# Redesigning an antibody Fv against a cyanobacterial XRE family regulator

The target was an XRE family transcriptional regulator from Cyanophyceae, possibly a single domain of the full protein. All structures here were computed, and every statement about binding rests on a prediction of interface quality, not a measurement.

Target: MELDEFLRHWDVSREELAFICDCSLTTVNHWFSQGVDQRIPSEKHKQRLALAHHIWTAIQTEPEYLQKLRDVYYQKRRRNPAK

Starting Fv: VH: QVQLQQSDAELVKPGASVKISCKASGYGFLLRRMHWVKQKPEQGLEWIGYIRPRYGTAKYNEKFKGKATLTADKSSSTAYMQLNSLTSEDSAVYFCKMHPQDYWGQGTTLTVSS VL: DIVMTQSQKFMSTSLGNRVSVTCKASQNVRKFLAWFQQKPGQSPKTLIYSATTRQSGVPDRFTGSGSGTDFTLTINNVQSEDLAEYFCQQSYDYRLTFGGGTKLEIK

Predicted starting complex, target first:
Amino acid sequence: MELDEFLRHWDVSREELAFICDCSLTTVNHWFSQGVDQRIPSEKHKQRLALAHHIWTAIQTEPEYLQKLRDVYYQKRRRNPAK
Amino acid sequence: QVQLQQSDAELVKPGASVKISCKASGYGFLLRRMHWVKQKPEQGLEWIGYIRPRYGTAKYNEKFKGKATLTADKSSSTAYMQLNSLTSEDSAVYFCKMHPQDYWGQGTTLTVSS
Amino acid sequence: DIVMTQSQKFMSTSLGNRVSVTCKASQNVRKFLAWFQQKPGQSPKTLIYSATTRQSGVPDRFTGSGSGTDFTLTINNVQSEDLAEYFCQQSYDYRLTFGGGTKLEIK
């Protein structure tokens, strides 16, 4: 899925794009740069965008145990950002 | 899947204001955009605008600028549309609709009568 | 604005038949097209989004086809509960526009 198509569907932050695409925030920031430093998503990144889109349109309710695992992940990052 | 529950029908006098709510349940309120649509009897569907609940920013159909104000409350997963300076031309059914997949609310009937 | 045109305002058919409702966009909307069903006194119900993807809980006798400017909703094996009005919508532009609707009557 092309980045422009994905962003027509979903309001995600650049940090969330980096998470979805399994890449650095620096890589994502280059997708939005102007001029010669602009980069485009690779085929791997586009496949991850398509997977996220498919999952988010197919799920009715995220399974409870996956919600709990994600909540633990984000709580850990918020409580200990310097680690 | 997303489910949308709108506030009850309103009967109001000309010149008043109303605030219609749309509560979303299910996945992705902050990932999605909430659109608002007007339908009058024997007429088509008319787009009013949308809100991005994550950012609190809205875009409007030119016809509804100054008439409609769109807001959202992240903590309650609820979008709101306020309609000002009501006239009989504002009598319609109003729907919220969540993009993508276009889940529809049940509609809120507004009757503006003297 | 992108104009969405449904050339047939009324269609009549018999139970078990196949019908096709058409929608034409004034410019290329890629696959950003949805089909809705609306019964009298009810809210619209999404049948198809992204031109061809069936919404959860929609019978497989409803199929969407097309991309770009020409789109078709096909209803196979028409049932009595399919008596409704059918609308298309583009979402390629954030300023959503809708077709005028096609009312399906069953003999």

Residues are numbered sequentially along each chain, not by an antibody scheme.

The starting design sat over the end of the target's first helix and the following loop. Heavy-chain Arg33, Arg52, Arg54 and Tyr55 surrounded target Asp11, while heavy-chain Leu31, Arg32 and Pro100 lay against target Trp10. Light-chain Arg30, Phe32 and Tyr92 covered the helix around target Glu5 and Arg8. On another helix and its adjoining loop, heavy-chain Tyr27 met target Trp56 and Ile59.

## Step 1: Heavy-chain L30I + L31F

In CDR-H1, Leu30 grazed target Asp11, while Leu31 packed against target Trp10 and Trp56 and shared a backbone hydrogen bond with Asp11. Substituting isoleucine and phenylalanine gave a large predicted loss of affinity. No reliable pose emerged, and neither mutation could be blamed individually.

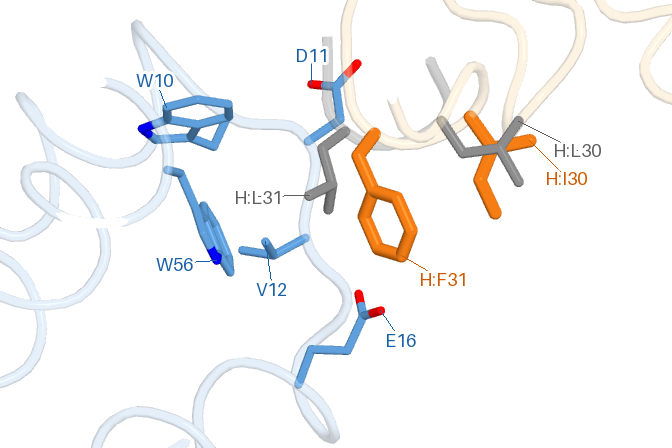
Heavy-chain L30I + L31F overlaid on the earlier pose near target Trp10, Asp11 and Trp56, with old side chains gray, new ones orange and target residues blue. The close-ups each come from a single predicted structure, whose polar contacts are dashed; only those that persist from model to model count as bonds in the text.

## Step 2: Heavy-chain R52E + light-chain Y92F

Arg52 in CDR-H2 formed a salt bridge with target Asp11, and Tyr92 in CDR-L3 held target Arg8 through packing and a backbone hydrogen bond. With glutamate and phenylalanine in their places, predicted affinity was lower. The Fv adopted a different pose, with Glu52 near target Glu16 and Phe92 against target Phe32. Charge reversal beside an acidic surface was a plausible cause, though it was not tested alone.

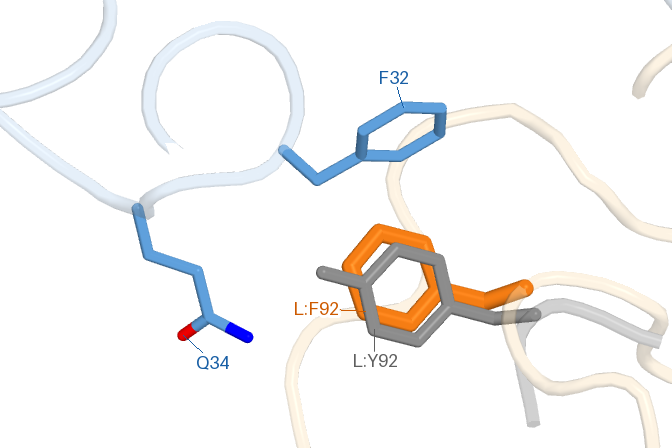
Light-chain Y92F near target Phe32 and Gln34, with the old binder overlaid on the new pose.

## Step 3: Heavy-chain R33K + light-chain S56V

Arg33 in CDR-H1 paired with target Asp11 and hydrogen-bonded to the backbone of target Leu7 and Arg8. Ser56 in CDR-L2 hydrogen-bonded to target Gln60. Changing them to lysine and valine was expected to reduce affinity. Lys33 only brushed Leu7, and Val56 found no lasting partner. Lysine keeps the charge but lacks arginine's forked hydrogen-bonding group, which may explain part of the loss.

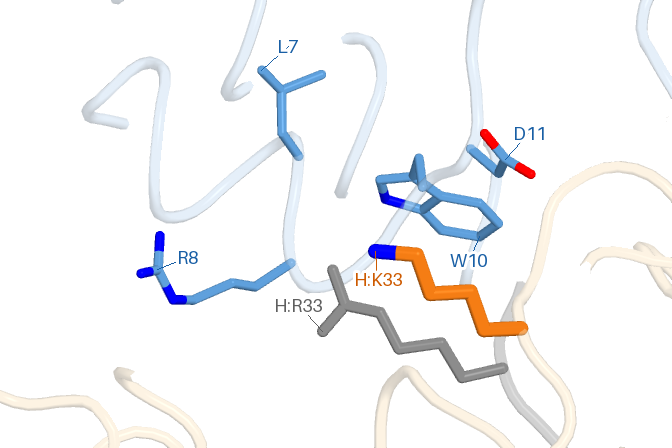
Heavy-chain R33K beside target Leu7, Arg8, Trp10 and Asp11.

## Step 4: Heavy-chain R52H + Y55E

Both Arg52 and Tyr55 packed against target Asp11, the arginine adding its salt bridge. Histidine and glutamate at these positions left predicted affinity far lower. The complex could not be modelled with confidence. Removing a positive charge while adding a negative one probably made this loop a poor match for the aspartate.

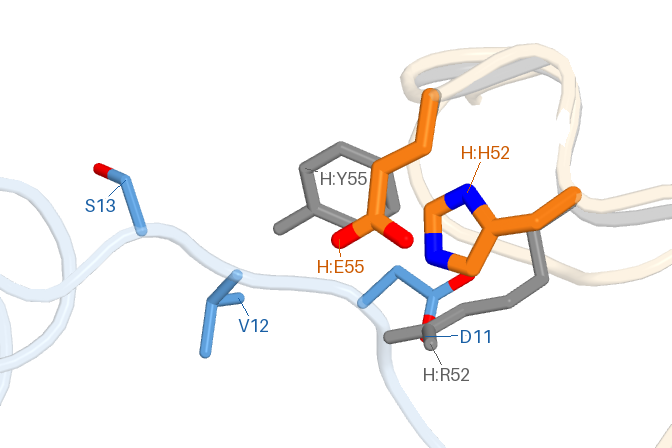
Heavy-chain R52H + Y55E overlaid on the earlier pose near target Asp11, Val12 and Ser13.

## Step 5: Light-chain F32L

Phe32 in CDR-L1 rested on target Glu5, Arg8 and His9. Leucine here brought a predicted loss. It made no steady contact, and light-chain Arg30 lost its salt bridge to Glu5. The shorter, branched side chain apparently could not reach the helix.

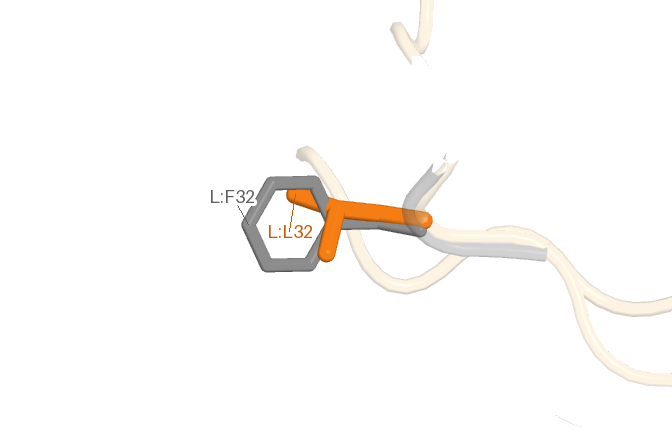
Light-chain F32L with the old binder overlaid on the new pose and no target residue close enough to draw.

## Step 6: Heavy-chain L30T + L31N

Threonine replaced Leu30, at the edge of target Asp11, and asparagine replaced Leu31, which lay on target Trp10 and Trp56. The pair was expected to reduce affinity sharply. No dependable pose was found, although polar side chains would plausibly cover the tryptophans less well.

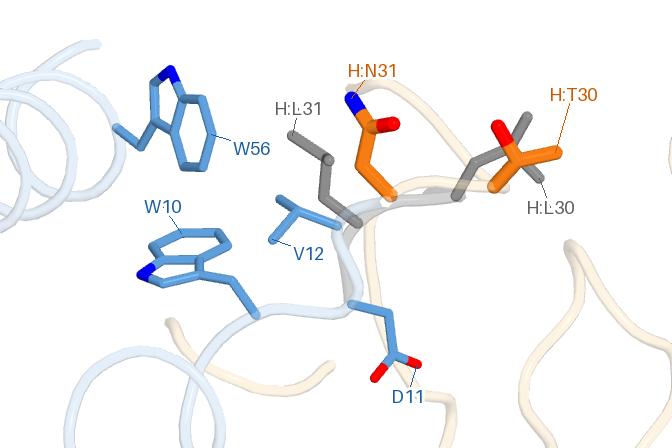
Heavy-chain L30T + L31N overlaid on the earlier pose near target Trp10, Asp11 and Trp56.

## Step 7: Heavy-chain R32L

Arg32 in CDR-H1 packed against target Trp10. Its replacement by leucine produced a large predicted loss. Without a trustworthy pose the cause remained uncertain, but arginine's flat, charged end can stack on an aromatic ring in a way leucine cannot.

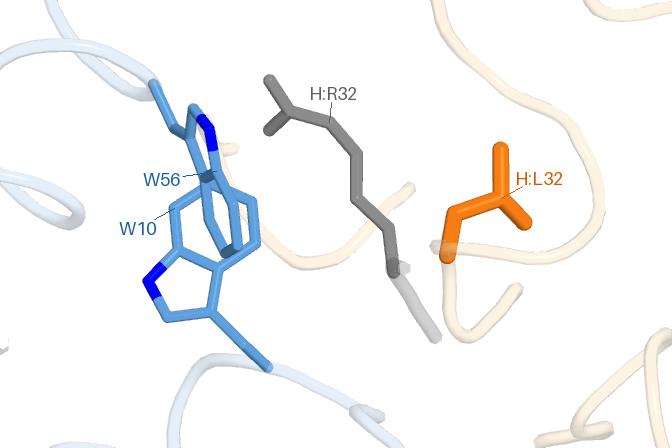
Heavy-chain R32L overlaid on the earlier pose near target Trp10 and Trp56.

## Step 8: Heavy-chain L31T

Threonine alone was placed at position 31, where leucine touched target Trp10, Asp11 and Trp56. Predicted affinity fell steeply, and the placement of the Fv became uncertain. A short, polar side chain may have left this nonpolar patch underfilled.

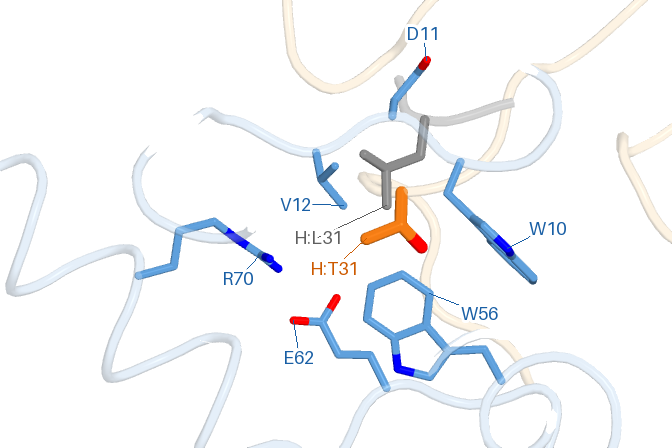
Heavy-chain L31T near target Trp10, Asp11, Val12 and Trp56.

## Step 9: Heavy-chain L31N

The same leucine, lying against both target tryptophans, next became asparagine. The result was a predicted loss. Asn31 kept the Trp10 contact and the backbone bond to Asp11 but no longer packed on Trp56. Heavy-chain Tyr27 also lost its hydrogen bond to Trp56, and heavy-chain Arg54 came near the like-charged target Arg70. Again, the site seemed to prefer a nonpolar group.

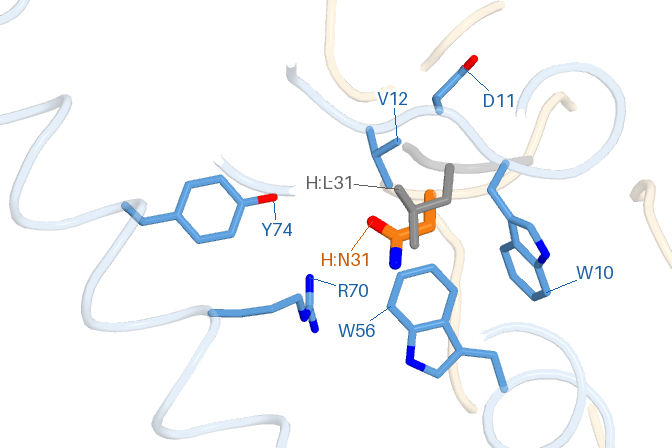
Heavy-chain L31N near target Trp10, Asp11, Trp56 and Arg70.

## Step 10: Heavy-chain R33I + H99E

Arg33 gripped target Leu7, Arg8 and Asp11, while His99 in CDR-H3 hydrogen-bonded to target His9 and the Arg8 backbone. Isoleucine and glutamate were expected to reduce affinity. Both merely skimmed the target, and hydrogen bonds from heavy-chain Tyr27, Arg54 and Gln101 disappeared too. The pair seemed to loosen the wider polar network.

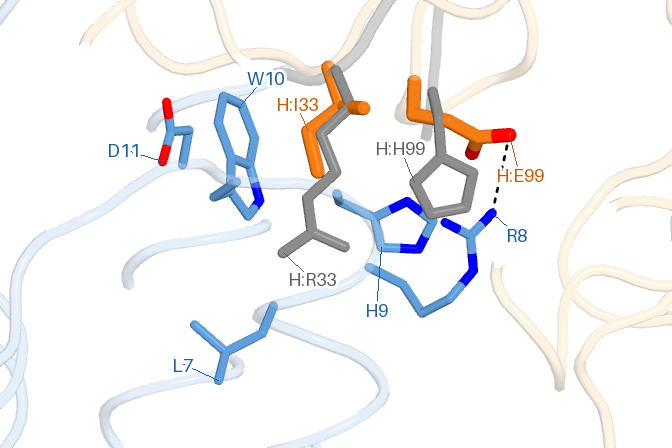
Heavy-chain R33I + H99E near target Leu7 through Asp11, with the old binder overlaid on the new pose.

## Step 11: Heavy-chain R33N

Asparagine was the sole change, replacing the arginine that linked target Asp11 to the Leu7 and Arg8 backbone. Predicted affinity was much lower, and no convincing pose remained. With steps 3 and 10, this suggested that the position needed arginine's combination of reach, charge and hydrogen-bond donors.

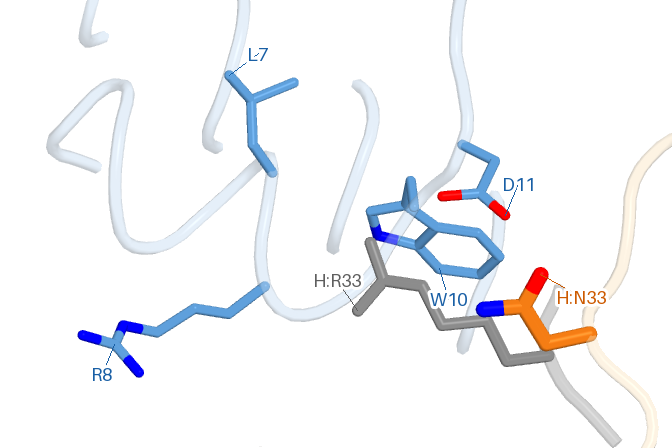
Heavy-chain R33N overlaid on the earlier pose near target Leu7, Arg8 and Asp11.

## Step 12: Heavy-chain Y27W

Tyr27 in CDR-H1 packed on target Trp56 and Ile59 and hydrogen-bonded to Trp56. Tryptophan gave a predicted gain, and this variant replaced the starting design as the running best. Trp27 retained that packing, spread along the target loop from Gln60 to Pro63, and hydrogen-bonded to the Ile59 backbone. The larger ring probably helped by covering more of the loop. Meanwhile, heavy-chain Leu31 traded the target tryptophans for Val12, and light-chain Tyr49 met target Thr57.

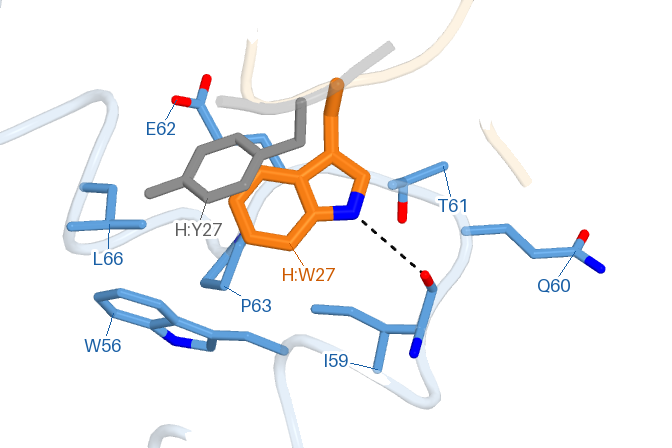
Heavy-chain Y27W beside target Trp56, Ile59 through Pro63, and Leu66.

## Step 13: Heavy-chain P100A + light-chain Y92F

Pro100 in CDR-H3 sat against target His9 and Trp10, and Tyr92 against target Arg8. Adding alanine and phenylalanine to the Y27W design caused a large predicted loss. The pose shifted, Ala100 had no stable contact, and Phe92 kept only its backbone bond to Arg8. Heavy-chain Arg33 also lost its bonds to the target backbone. Proline may have braced the loop, but the mutations' effects could not be separated.

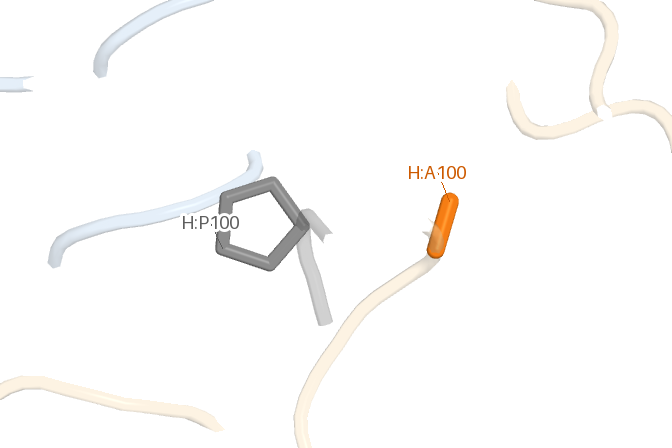
Heavy-chain P100A with the old binder overlaid on the new pose and no target residue close enough to draw.

## Step 14: Heavy-chain L31N

Asparagine was tried in the Y27W background, where Leu31 packed on target Val12 and bonded to the Asp11 backbone. It was expected to reduce affinity greatly. In a different pose, Asn31 kept the backbone bond and touched target Trp10 and Trp56. These local contacts did not explain so large a drop.

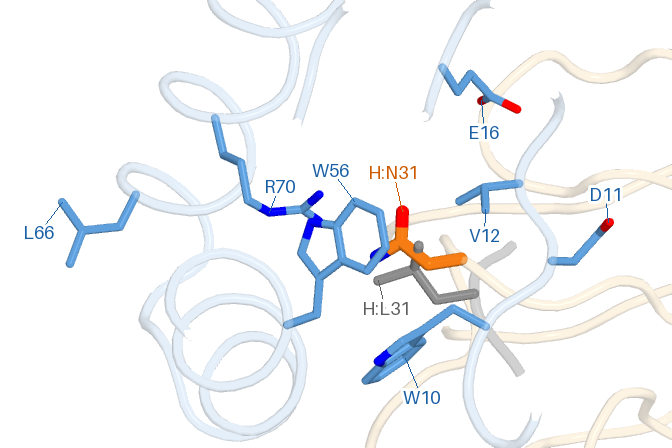
Heavy-chain L31N near target Trp10, Asp11, Val12 and Trp56.

## Step 15: Light-chain F32M

Methionine replaced the phenylalanine spanning target Glu5, Arg8 and His9. Predicted affinity was essentially unchanged, and the running best kept Phe32. Met32 packed on Arg8 alone, while light-chain Arg30 lost hold of Glu5. Its longer, flexible chain may have preserved enough contact where leucine had not, though the backgrounds differed.

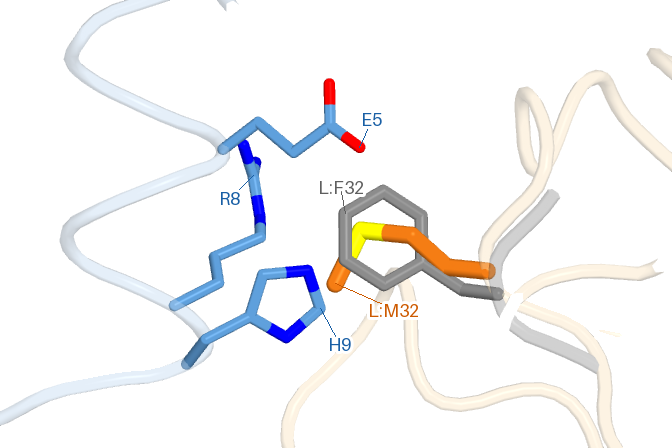
Light-chain F32M beside target Glu5, Arg8 and His9.

## Step 16: Heavy-chain Y55H

Tyr55, which leaned on target Asp11, became histidine. There was no clear predicted gain or loss, so the mutation was not carried forward. His55 hydrogen-bonded to Asp11, but heavy-chain Arg33 lost its salt bridge to that residue. One interaction may simply have offset the other.

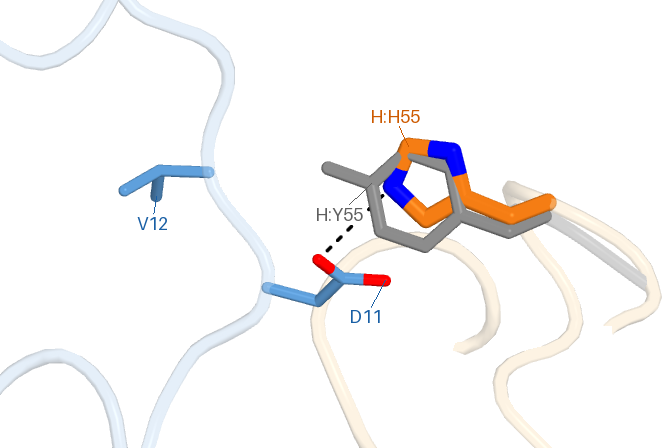
Heavy-chain Y55H beside target Asp11 and Val12.

## Step 17: Heavy-chain L30E + L31F

Leu30 still only grazed target Asp11, and Leu31 touched target Val12 and the Asp11 backbone. Glutamate and phenylalanine together were expected to enhance affinity, and both joined Y27W in the running best. Glu30 formed a salt bridge with target Arg70 and packed and hydrogen-bonded with target Tyr74, which also gained a bond from heavy-chain framework Lys74. Phe31 kept the backbone bond and reached target Leu66.

Engaging this additional helix probably produced the gain, but neither mutation was tested alone. Phe31 had accompanied a large predicted loss in step 1, so its value may have depended on Glu30, Trp27 or both.

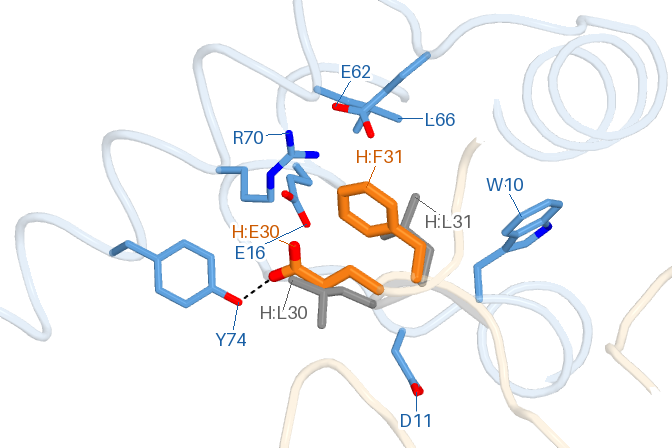
Heavy-chain L30E + L31F near target Asp11, Leu66, Arg70 and Tyr74.

## Step 18: Heavy-chain R54F

Arg54 in CDR-H2 formed a salt bridge with target Glu16 and hydrogen-bonded to the Asp11 backbone. With phenylalanine there, predicted affinity was far lower. No secure pose was obtained, plausibly because the ring could supply neither interaction.

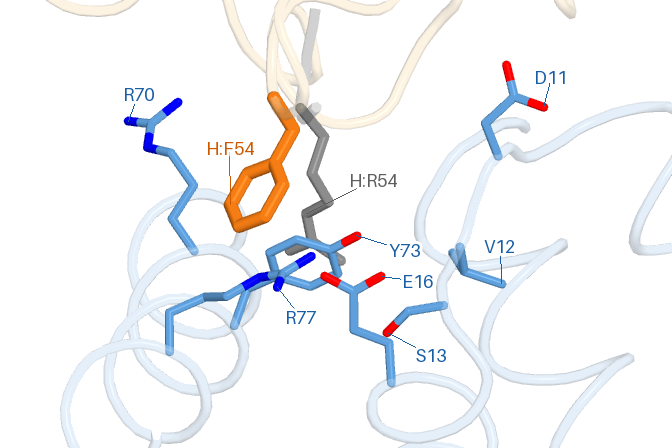
Heavy-chain R54F near target Asp11, Glu16 and Arg70.

## The final design

The best design overall was that of step 17, carrying heavy-chain Y27W + L30E + L31F. Its interface was confidently modelled, and its predicted affinity was far higher than at the start.

Final Fv: VH: QVQLQQSDAELVKPGASVKISCKASGWGFEFRRMHWVKQKPEQGLEWIGYIRPRYGTAKYNEKFKGKATLTADKSSSTAYMQLNSLTSEDSAVYFCKMHPQDYWGQGTTLTVSS VL: DIVMTQSQKFMSTSLGNRVSVTCKASQNVRKFLAWFQQKPGQSPKTLIYSATTRQSGVPDRFTGSGSGTDFTLTINNVQSEDLAEYFCQQSYDYRLTFGGGTKLEIK

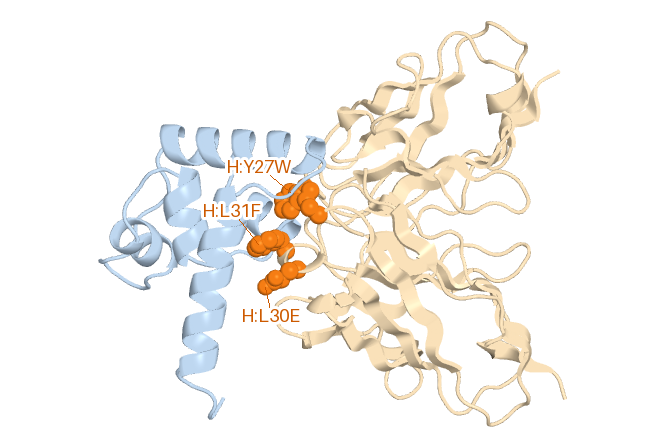
The whole final complex, with the target pale blue, the binder pale orange and side chains that differ from the start as orange spheres.

## What the target wants from a binder

The predictions favored a positively charged, hydrogen-bonding surface around target Asp11 and Glu16, supplied by heavy-chain Arg33, Arg52 and Arg54. Heavy-chain Arg32 against target Trp10 also appeared important. Every variant that replaced one of these arginines had lower predicted affinity, although Arg52 was never changed alone.

Beside this polar core, the models favored a large aromatic at heavy-chain 27, covering target Trp56 and the Ile59 to Pro63 loop. In that setting, they preferred an acid at heavy-chain 30, facing target Arg70 and Tyr74, paired with a bulky nonpolar residue at 31, facing target Leu66.

Along the first helix, light-chain 32 seemed to need enough reach to touch target Arg8, as phenylalanine and methionine did. Heavy-chain His99 and Pro100 and light-chain Tyr92 looked worth keeping, on evidence from paired mutations only. Heavy-chain 55 tolerated histidine. The predictions argued against small polar residues at heavy-chain 31, against acids beside target Asp11 in CDR-H2, and against assuming that lysine could stand in for arginine.